Scientist: What part of the target does the binder cover?

Colleague: The target is an antitoxin Xre/MbcA/ParS-like toxin-binding domain-containing protein from Microbacteriaceae, and the binder is a nanobody. It covers a mostly helical surface where leucines and tryptophans form a greasy patch, with acidic and basic side chains around it. Every structure and every verdict on binding here is computed; none comes from an experiment.

Scientist: Here are the two starting sequences, each numbered sequentially from its first residue.

Target: MGGRRDGDAGDEPARRDDKLWEELVGPFYDITSICRSLDVSPEVARRMVERGELLGLPLRGGEFIFPSRQFGVRVELPPGLPEVLTAMRASLDPWGSALWLFQPSPIEFDGLTAVEMMRAGRLESVLAIAQELGRFWDS

Starting nanobody: QVQLVESGGGLVQSGDSLRLSCTASGRYLFILLMGWYRQAPGKRRELVADILINGNTNYADSVKGRFTISRDNTKDTVYLQMNSLKPEDTAVYYCNAFLYRDGRDYWGKGTQVTVSS

A model of the two together, with the target as the first chain:
């Protein structure tokens, strides 16, 4: 259940389930697919997640899934991903970090997503906002 | 806390239009989903339309083609443009917001829309 809280069954408004997360964050690779794409072992992929070099989203069973939206051409990861994820880690879990990375920001990023900004060479702008949000949500 | 303030309700005639708005008060809100529900007397509250933070929309069948939902993420405001109103649309309309950090839905107090024949 990503970063959302389960509510009472049958009483919840529509679109509060796993389909919401698929819509906002997906699609996803599983561990087998990501290891093939990156040409790494599962142990290396898990280490990359720990270091913030790869964004992995934990499932209840302890497995990871990997949003494809983090990747560019030829499965290229965005520059500065470890720094950005570290800046947000104190205040957001991996699911919240993914949401923030993939949603367009009309004010802060002139309608681009954080990932698009990072790829466009604007990492310092992304880091500044990530750090501000981290401080605000910690207070 | 987060408060939702609706506006734009009123009494209109069949065929008229109304625009509802709802603003979430608070700082650094991470509102994943905003929407409108309605409740007529003696009926259950039902979804009218909702809109995700990424702009994707969902509508009840009864309002498709007549109602348009939009949101302004710079103001944390959702709008419902209601065209070709029918007496069946008469209800109290409630704003809804689902926040990431809380994992909870918030509701406005509602605004009355009355459509006379």
């Amino acid at each position: 259940m990503g970063g959302r809280r389960d509510g009472d069954a049958g009483d919840e408004p529509a679109r509060r389930d796993d389909k919401l997360w698929e819509e906002l964050v997906g699609p996803f690779y599983d561990i087998t697919s990501i290891c093939r794409s990156l040409d790494v072992s599962p142990e290396v992929a898990r280490r990359m997640v720990e270091r913030g070099e790869l964004l992995g989203l934990p499932l209840r069973g302890g497995e990871f899934i990997f949003p494809s939206r983090q990747f560019g051409v030829r499965v290229e990861l965005p520059p500065g991903l470890p720094e950005v994820l570290t800046a947000m880690r104190a205040s957001l879990d991996p699911w919240g970090s993914a949401l923030w990375l993939f949603q367009p920001s009309p004010i802060e990023f002139d309608g681009l997503t954080a990932v698009e900004m990072m790829r466009a060479g604007r990492l310092e702008s992304v880091l500044a906002i990530a750090q501000e949000l981290g401080r605000f949500w910690d207070s | 806390q987060v408060q939702l303030v609706e506006s734009g309700g009123g009494l209109v005639q069949s065929g008229d239009s109304l625009r509802l708005s709802c603003t979430a008060s608070g700082r650094y809100l991470f509102i994943l989903l905003m929407g409108w529900y309605r409740q007529a007397p003696g009926k259950r509250r039902e979804l009218v339309a909702d809109i995700l933070i990424n702009g994707n929309t969902n509508y009840a069948d009864s309002v498709k083609g007549r109602f348009t939902i939009s949101r302004d993420n710079t103001k944390d405001t959702v709008y419902l443009q209601m065209n070709s109103l029918k007496p069946e649309d008469t209800a109290v309309y409630y704003c809804n917001a689902f926040l990431y950090r809380d994992g909870r839905d918030y509701w406005g107090k509602g605004t009355q829309v009355t459509v006379s024949s």

Colleague: In the starting model, CDR1 and CDR3 meet the greasy patch: the binder's Leu32 and Tyr100 both touch the target's Trp21 and Leu99. Around the edge, the binder's Asp105 pairs with the target's Arg16, and its Asp50 with the target's Arg15.

Scientist: Take Phe98Tyr with Asp102Glu, both in CDR3. True or false: the variant would outperform the starting design in binding the target.

Colleague: True, by a large predicted margin, so both substitutions are carried forward. Phe98 lies against the target's Arg16, and Tyr98 stays there. Residue 102 has no steady target contact as Asp or as Glu. The tyrosine's hydroxyl may suit a charged neighbor better than a plain ring does, but the contacts don't account for so large a gain, and the two changes aren't separated.

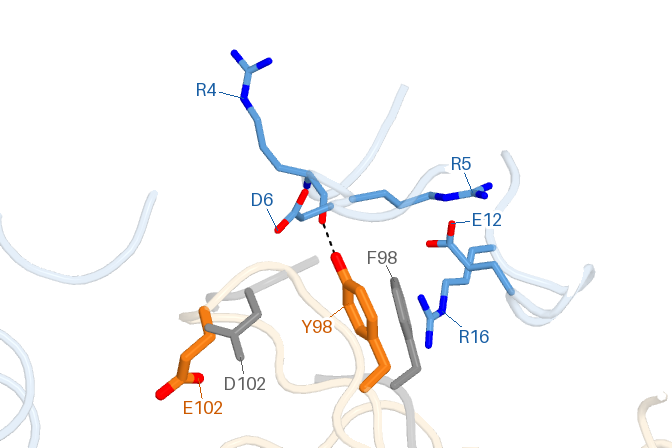
Phe98Tyr and Asp102Glu, with the old side chains in gray, the new ones in orange and target residues, including Arg16 and Glu12, in blue. The close-ups each come from a single predicted structure, whose polar contacts are dashed; the text counts only contacts that most of the models share.

Scientist: Next, Leu33Val in CDR1 together with Arg101Pro in CDR3. Could this pair cost the binder some of its grip on the target?

Colleague: No, the predicted grip tightens, and both substitutions join the best design so far. Leu33 had no steady contact, while Val33 rests on the target's Arg16 and Leu20. Arg101 gives up more: its side chain hydrogen-bonded to the backbone of Ser91 and Trp137, and Pro101 keeps only a packing contact with Trp137. The binder also shifts, bringing its Leu29 onto Trp137. New apolar contacts probably outweigh the lost hydrogen bonds, though neither substitution can claim the gain alone.

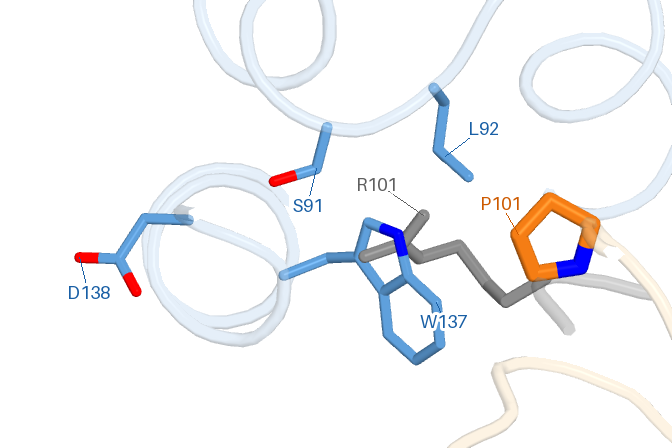
Arg101Pro, shown with the target's Ser91, Leu92, Trp137 and Asp138.

Scientist: How does Asp105Gln, in CDR3, look for binding?

Colleague: Poor; binding is predicted to deteriorate, so Asp105 stays. Asp105 forms a salt bridge with the target's Arg16 and also touches Pro13. Gln105 has only a marginal contact with Arg16. Glutamine is polar but uncharged, so it can't replace the salt bridge, which is the likely reason for the loss. The modelled pose moves as well, and the binder's Asp50 loses its salt bridge with the target's Arg15.

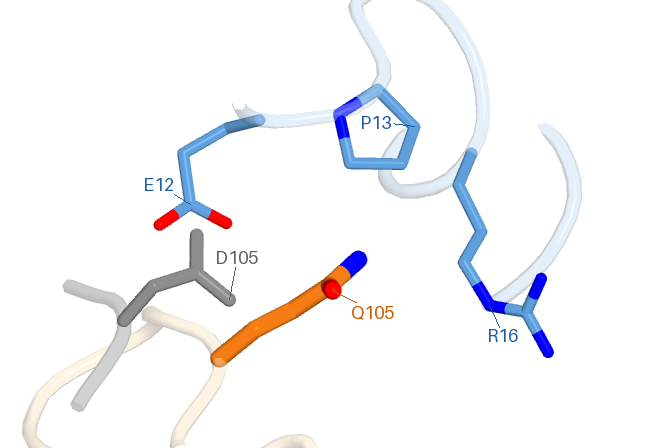
Asp105Gln, shown with the target's Glu12, Pro13 and Arg16.

Scientist: How would binding to the target shift if the binder took on Leu29Ile and Phe30Gln, neighbors in CDR1?

Colleague: It would likely weaken, and by a lot, so neither is kept. Leu29 packs on the target's Leu92, Phe136 and Trp137; Ile29 holds Trp137 and picks up Leu133, but loses the other two. Phe30 lies on Leu99 and Trp100, and Gln30 keeps only Leu99. A polar side chain is a doubtful replacement for an aromatic ring on such a greasy surface, but the pair leaves the blame unassigned.

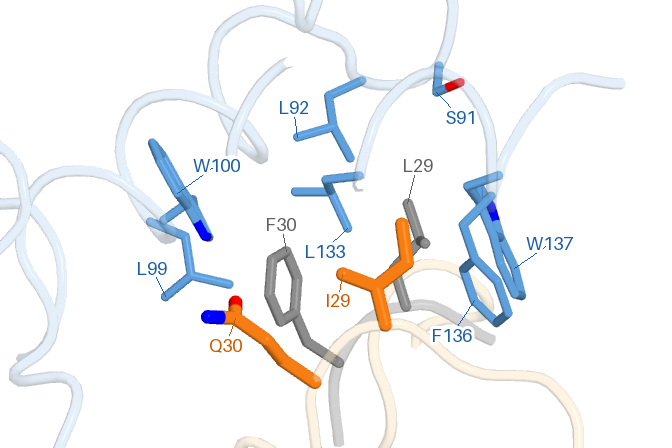
Leu29Ile and Phe30Gln, shown with target residues including Leu92, Leu99, Trp100 and Trp137.

Scientist: Before I put Asn54Ser, in CDR2, and Asp105Glu on the order sheet, tell me: do they hurt binding to the target?

Colleague: Yes, binding is predicted to suffer, and the best design so far stands. Asn54 packs on the target's Leu24, and the smaller Ser54 makes only slight contact there. Glu105 keeps the negative charge of Asp105, yet the salt bridge with Arg16 disappears. Glutamate's extra length may not fit this spot, but Ser54 could be contributing too.

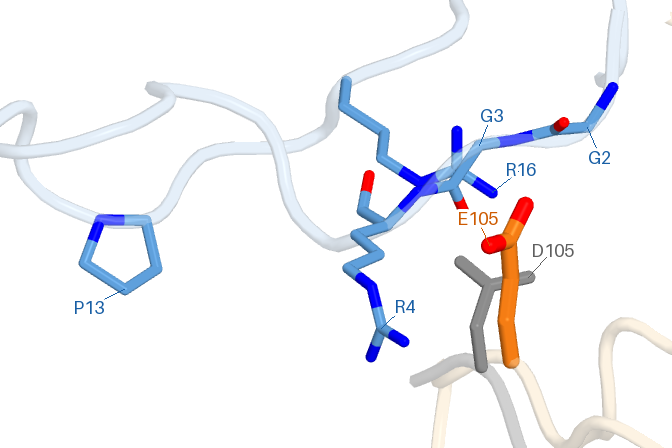
Asp105Glu, shown with target residues including Pro13 and Arg16.

Scientist: For binding to the target, is the Tyr100Leu variant, changed in CDR3, an upgrade or a downgrade?

Colleague: A downgrade, and a large one by prediction, so Tyr100 remains. Tyr100 packs on the target's Trp21 and Gly96, and its side chain hydrogen-bonds to Asp93 and to the backbone of Gly96. Leu100 still packs on Trp21, but everything else goes. Leucine is greasy enough for the tryptophan but can't form hydrogen bonds through its side chain, which probably explains much of the drop.

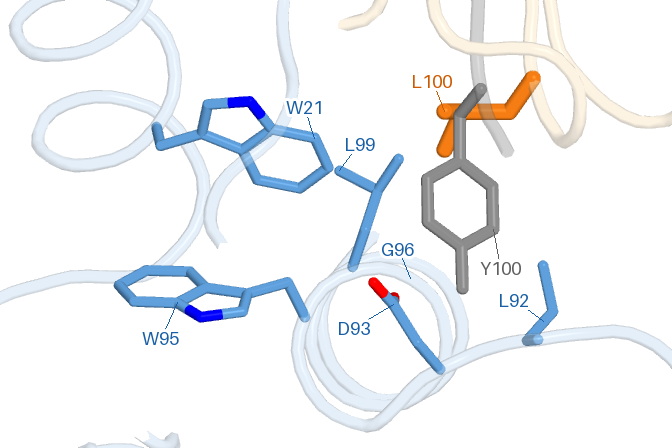
Tyr100Leu, shown with target residues including Trp21, Asp93 and Gly96.

Scientist: Now Arg27Thr in CDR1 with Tyr98Glu in CDR3. True or false: this variant would outperform the best design so far.

Colleague: False; it is predicted to underperform, and neither substitution is kept. Arg27 packs on the target's Trp137, whereas Thr27 has no steady contact. Tyr98 packs on Arg16 and Leu20, whereas Glu98 only grazes Leu20. A glutamate might be expected to pair with Arg16, but the model shows no such salt bridge. The loss of tyrosine's broad contact may matter, though the two changes come as a pair.

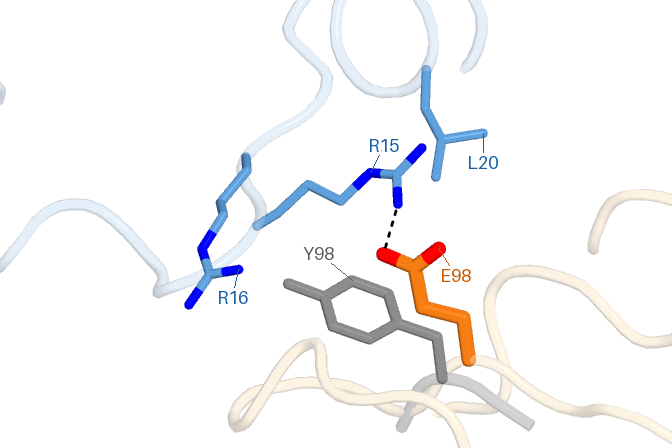
Tyr98Glu, shown with the target's Arg15, Arg16 and Leu20.

Scientist: Could Leu29Phe, in CDR1, cost the binder some of its grip on the target?

Colleague: No, the predicted grip stays about as before, and Leu29 is retained. Leu29 touches the target's Leu92, Phe136 and Trp137. Phe29 keeps Leu92 and Trp137, gives up Phe136, and adds Ser91 and Leu133. One large apolar side chain replaces another, so an even trade is plausible.

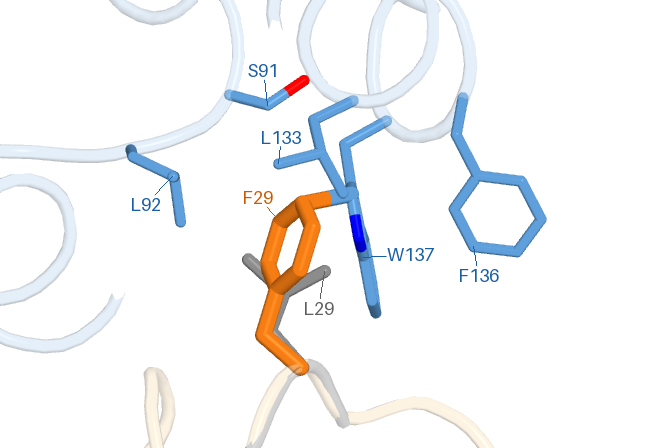
Leu29Phe, shown with target residues including Leu92, Leu133, Phe136 and Trp137.

Scientist: How does Leu29Val combined with Tyr100Ser look for binding?

Colleague: Poor; binding is predicted to deteriorate badly, and the best design so far is unchanged. Val29 keeps the target's Leu92 but loses Phe136 and Trp137. Ser100 has only a faint contact with Trp21, and the hydrogen bonds Tyr100 made to Asp93 and the backbone of Gly96 are gone. Serine has a hydroxyl but no ring, so it probably leaves much of the tyrosine's space unfilled. How much Val29 adds to the damage is unclear.

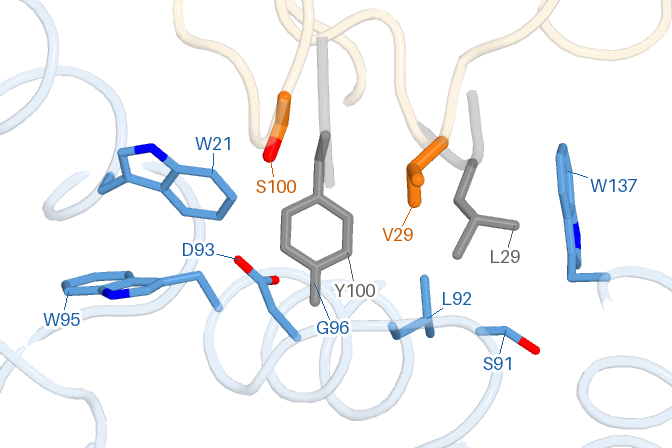
Leu29Val and Tyr100Ser, shown with target residues including Trp21, Leu92, Asp93 and Trp137.

Scientist: How would binding to the target shift if the binder took on Gly103Met, in CDR3?

Colleague: It would probably strengthen, so Met103 is carried forward. Gly103 has no steady target contact, while Met103 packs on the target's Asp17 and Trp21. A long, apolar side chain next to a tryptophan is a reasonable source of the gain. The pose also shifts: the binder's Asn54 now hydrogen-bonds to the target's Glu23, and its Tyr98 to Asp17, while its Leu32 lets go of Trp21.

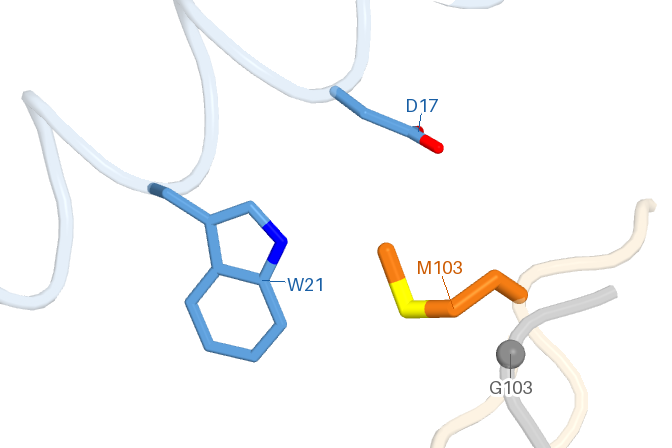
Gly103Met, shown with the target's Asp17 and Trp21.

Scientist: Before I put Phe30Tyr and Leu32Trp, both in CDR1, on the order sheet, tell me: do they hurt binding to the target?

Colleague: Yes, predicted binding suffers heavily, and both original residues stay. Phe30 packs on the target's Gly96, Leu99 and Trp100, and Leu32 on Leu20, Leu24 and Leu99. With the substitutions, the model doesn't settle on a placement that can be trusted, so there are no new contacts to read. Tryptophan is much bulkier than leucine and may not fit, but that is a guess, and the pair can't be split.

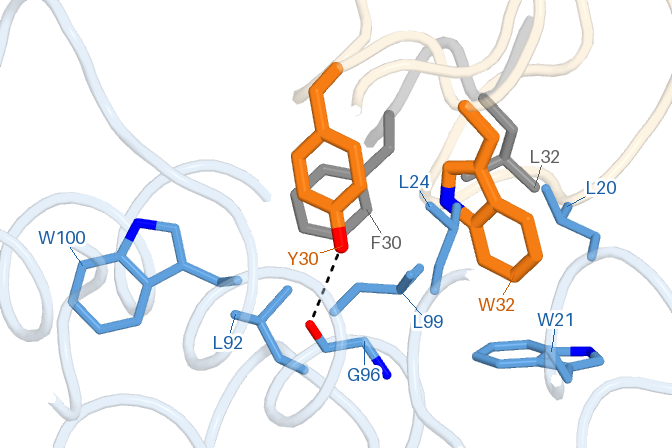
Leu32Trp and Phe30Tyr, shown with target residues including Leu20, Leu24, Leu99 and Trp100.

Scientist: For binding to the target, is the Asp105Trp variant an upgrade or a downgrade?

Colleague: A downgrade, by prediction, so Asp105 stays. Asp105 holds its salt bridge with the target's Arg16; Trp105 packs on Pro13 instead. The new ring finds a partner, but it has no charge to offer the arginine, which likely costs more than the packing returns. The shifted pose also loses the hydrogen bond from the binder's Asn54 to the target's Glu23.

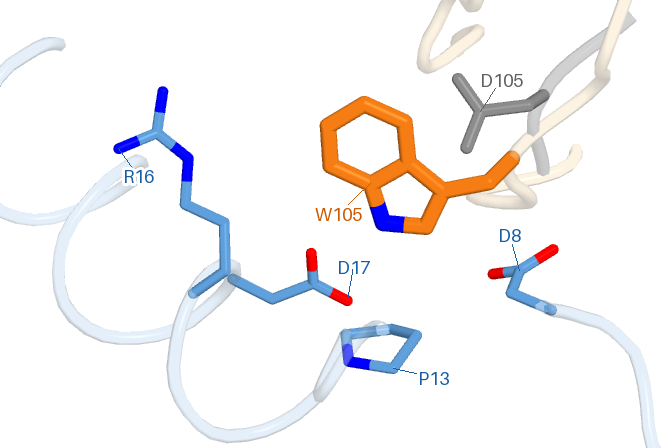
Asp105Trp, shown with the target's Asp8, Pro13, Arg16 and Asp17.

Scientist: True or false: the variant with Leu52Ala, in CDR2, and Asp105Asn would outperform the best design so far.

Colleague: False, it is predicted to underperform, and neither substitution is kept. Leu52 packs on the target's Leu20 and Glu23, while the much smaller Ala52 makes only slight contact with Arg15 and Leu20. Asn105 still hydrogen-bonds to Arg16 and touches Pro13, but without a charge it can't form the salt bridge. Either loss could be responsible.

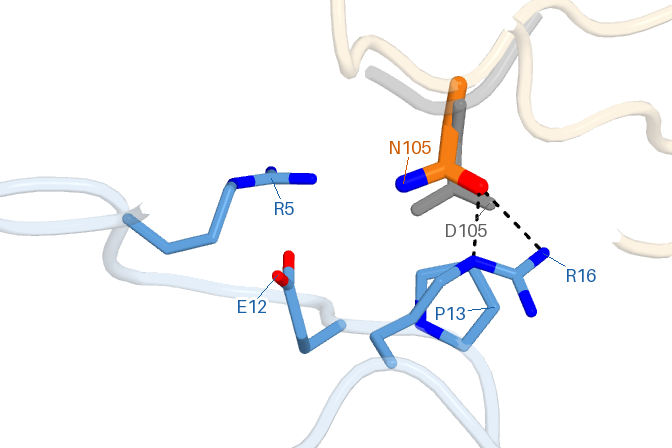
Asp105Asn, with the old binder laid onto the new pose and the target's Arg5, Glu12, Pro13 and Arg16 drawn.

Scientist: Could Leu32Gly, in CDR1, cost the binder some of its grip on the target?

Colleague: Yes, the predicted grip loosens greatly, so Leu32 stays. Leu32 packs on the target's Leu20, Leu24 and Leu99. Gly32 has no side chain to put there and keeps only a trace of contact with Leu24. Losing that apolar filling is the likely cause, and here no second substitution clouds the picture.

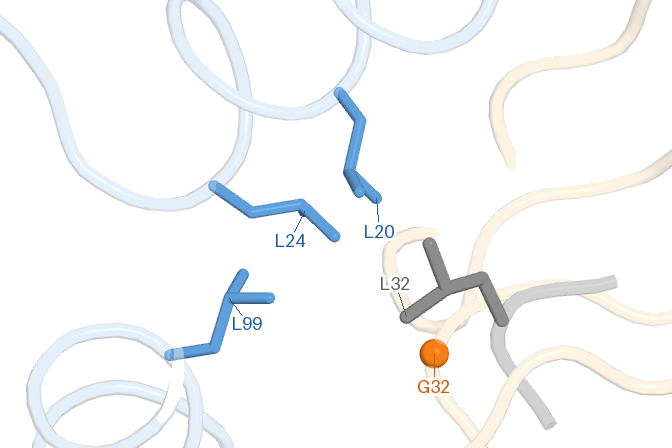
Leu32Gly, shown with the target's Leu20, Leu24 and Leu99.

Scientist: How does Leu52Arg look for binding?

Colleague: Unremarkable, with predicted binding about unchanged, so Leu52 is retained. Leu52 packs on the target's Leu20 and Glu23. Arg52 gives up Leu20 but forms a salt bridge with Glu23. The new charge pairing seems to offset the lost greasy contact.

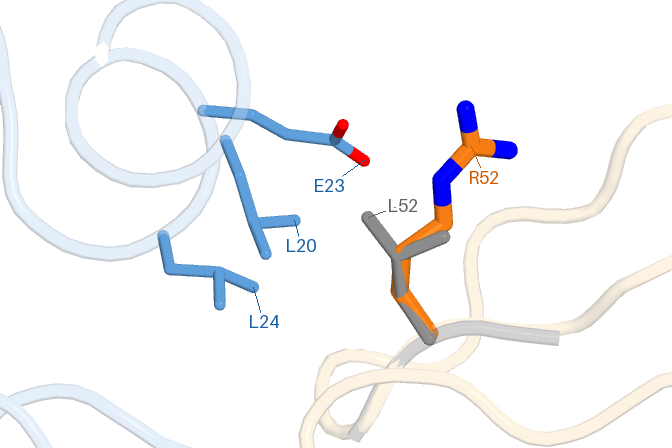
Leu52Arg, shown with the target's Leu20, Glu23 and Leu24.

Scientist: How would binding to the target shift if the binder took on Leu52Glu and Tyr100Met?

Colleague: It would likely weaken by a large margin, and both are left out. Glu52 still packs on the target's Leu20 but sits near Glu23, which has the same charge. Met100 packs well, on Leu92, Gly96, Leu99 and Trp137, yet it lacks Tyr100's hydrogen bonds to Asp93 and the backbone of Gly96. Like-charge repulsion and the lost hydrogen bonds could both contribute.

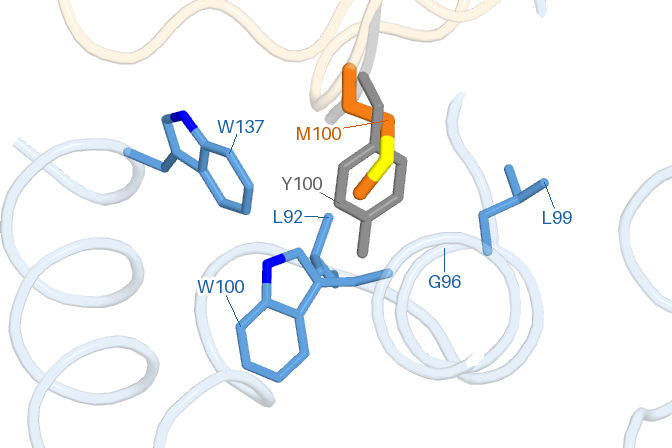
Tyr100Met, with the old binder laid onto the new pose and target residues including Leu92, Gly96, Leu99 and Trp137 drawn.

Scientist: Before I put Tyr100Val on the order sheet, tell me: does it hurt binding to the target?

Colleague: Yes, binding is predicted to suffer, and Tyr100 stays. Val100 makes only slight contact with the target's Leu92 and Leu99, losing Trp21 and the hydrogen bonds to Asp93 and the backbone of Gly96. Valine is small and its side chain can't hydrogen-bond, so it probably replaces neither role of the tyrosine.

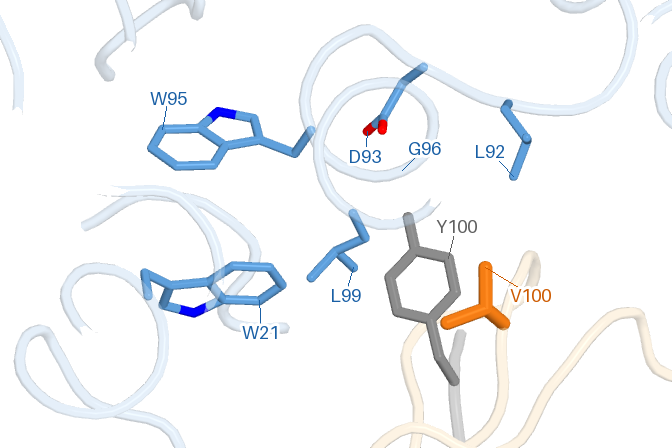
Tyr100Val, shown with target residues including Trp21, Asp93, Gly96 and Leu99.

Scientist: Which design comes out on top?

Colleague: The one carrying Leu33Val, Phe98Tyr, Arg101Pro, Asp102Glu and Gly103Met. It is predicted to bind far better than the starting design, though whether it really binds is unknown.

Final nanobody: QVQLVESGGGLVQSGDSLRLSCTASGRYLFILVMGWYRQAPGKRRELVADILINGNTNYADSVKGRFTISRDNTKDTVYLQMNSLKPEDTAVYYCNAYLYPEMRDYWGKGTQVTVSS

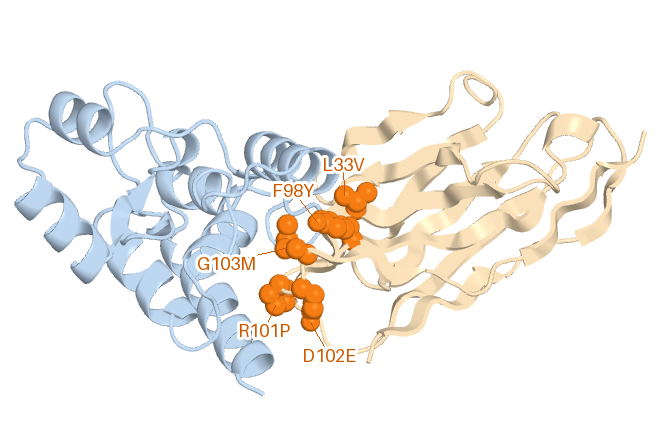
The whole final complex, with the target in pale blue, the binder in pale orange and the side chains that differ from the start as orange spheres.

Scientist: So what does this target want from a binder?

Colleague: The predictions favor a greasy center with a few well-placed polar contacts. The clearest requirement is tyrosine at 100, packing beside the target's Trp21 and hydrogen-bonding to Asp93 and Gly96. Leucine and valine each fail there alone, and serine and methionine fail in pairs.

At 32, keep leucine for the pocket of Leu20, Leu24 and Leu99. Glycine is clearly poor, and tryptophan is suspect, having been tried only alongside Phe30Tyr. Phenylalanine at 30 looks worth keeping for Leu99 and Trp100, though both of its replacements came with a neighboring change.

At 105, the predictions favor aspartate facing Arg16. Glutamine and tryptophan each lose on their own, and asparagine and glutamate lose in pairs, so negative charge alone may not be enough.

Methionine at 103 is a gain by itself, reaching Trp21 and Asp17. Tyrosine at 98, valine at 33 and proline at 101 belong to winning pairs, so their separate worth is unsettled; glutamate at 98 came with a loss, again in a pair.

Some positions are more forgiving. At 29, leucine and phenylalanine are about equal, while isoleucine and valine appear only in losing pairs. At 52, leucine and arginine are also about equal, but glutamate beside the target's Glu23 is best avoided, and alanine looks too small, with the doubt that both came with other changes.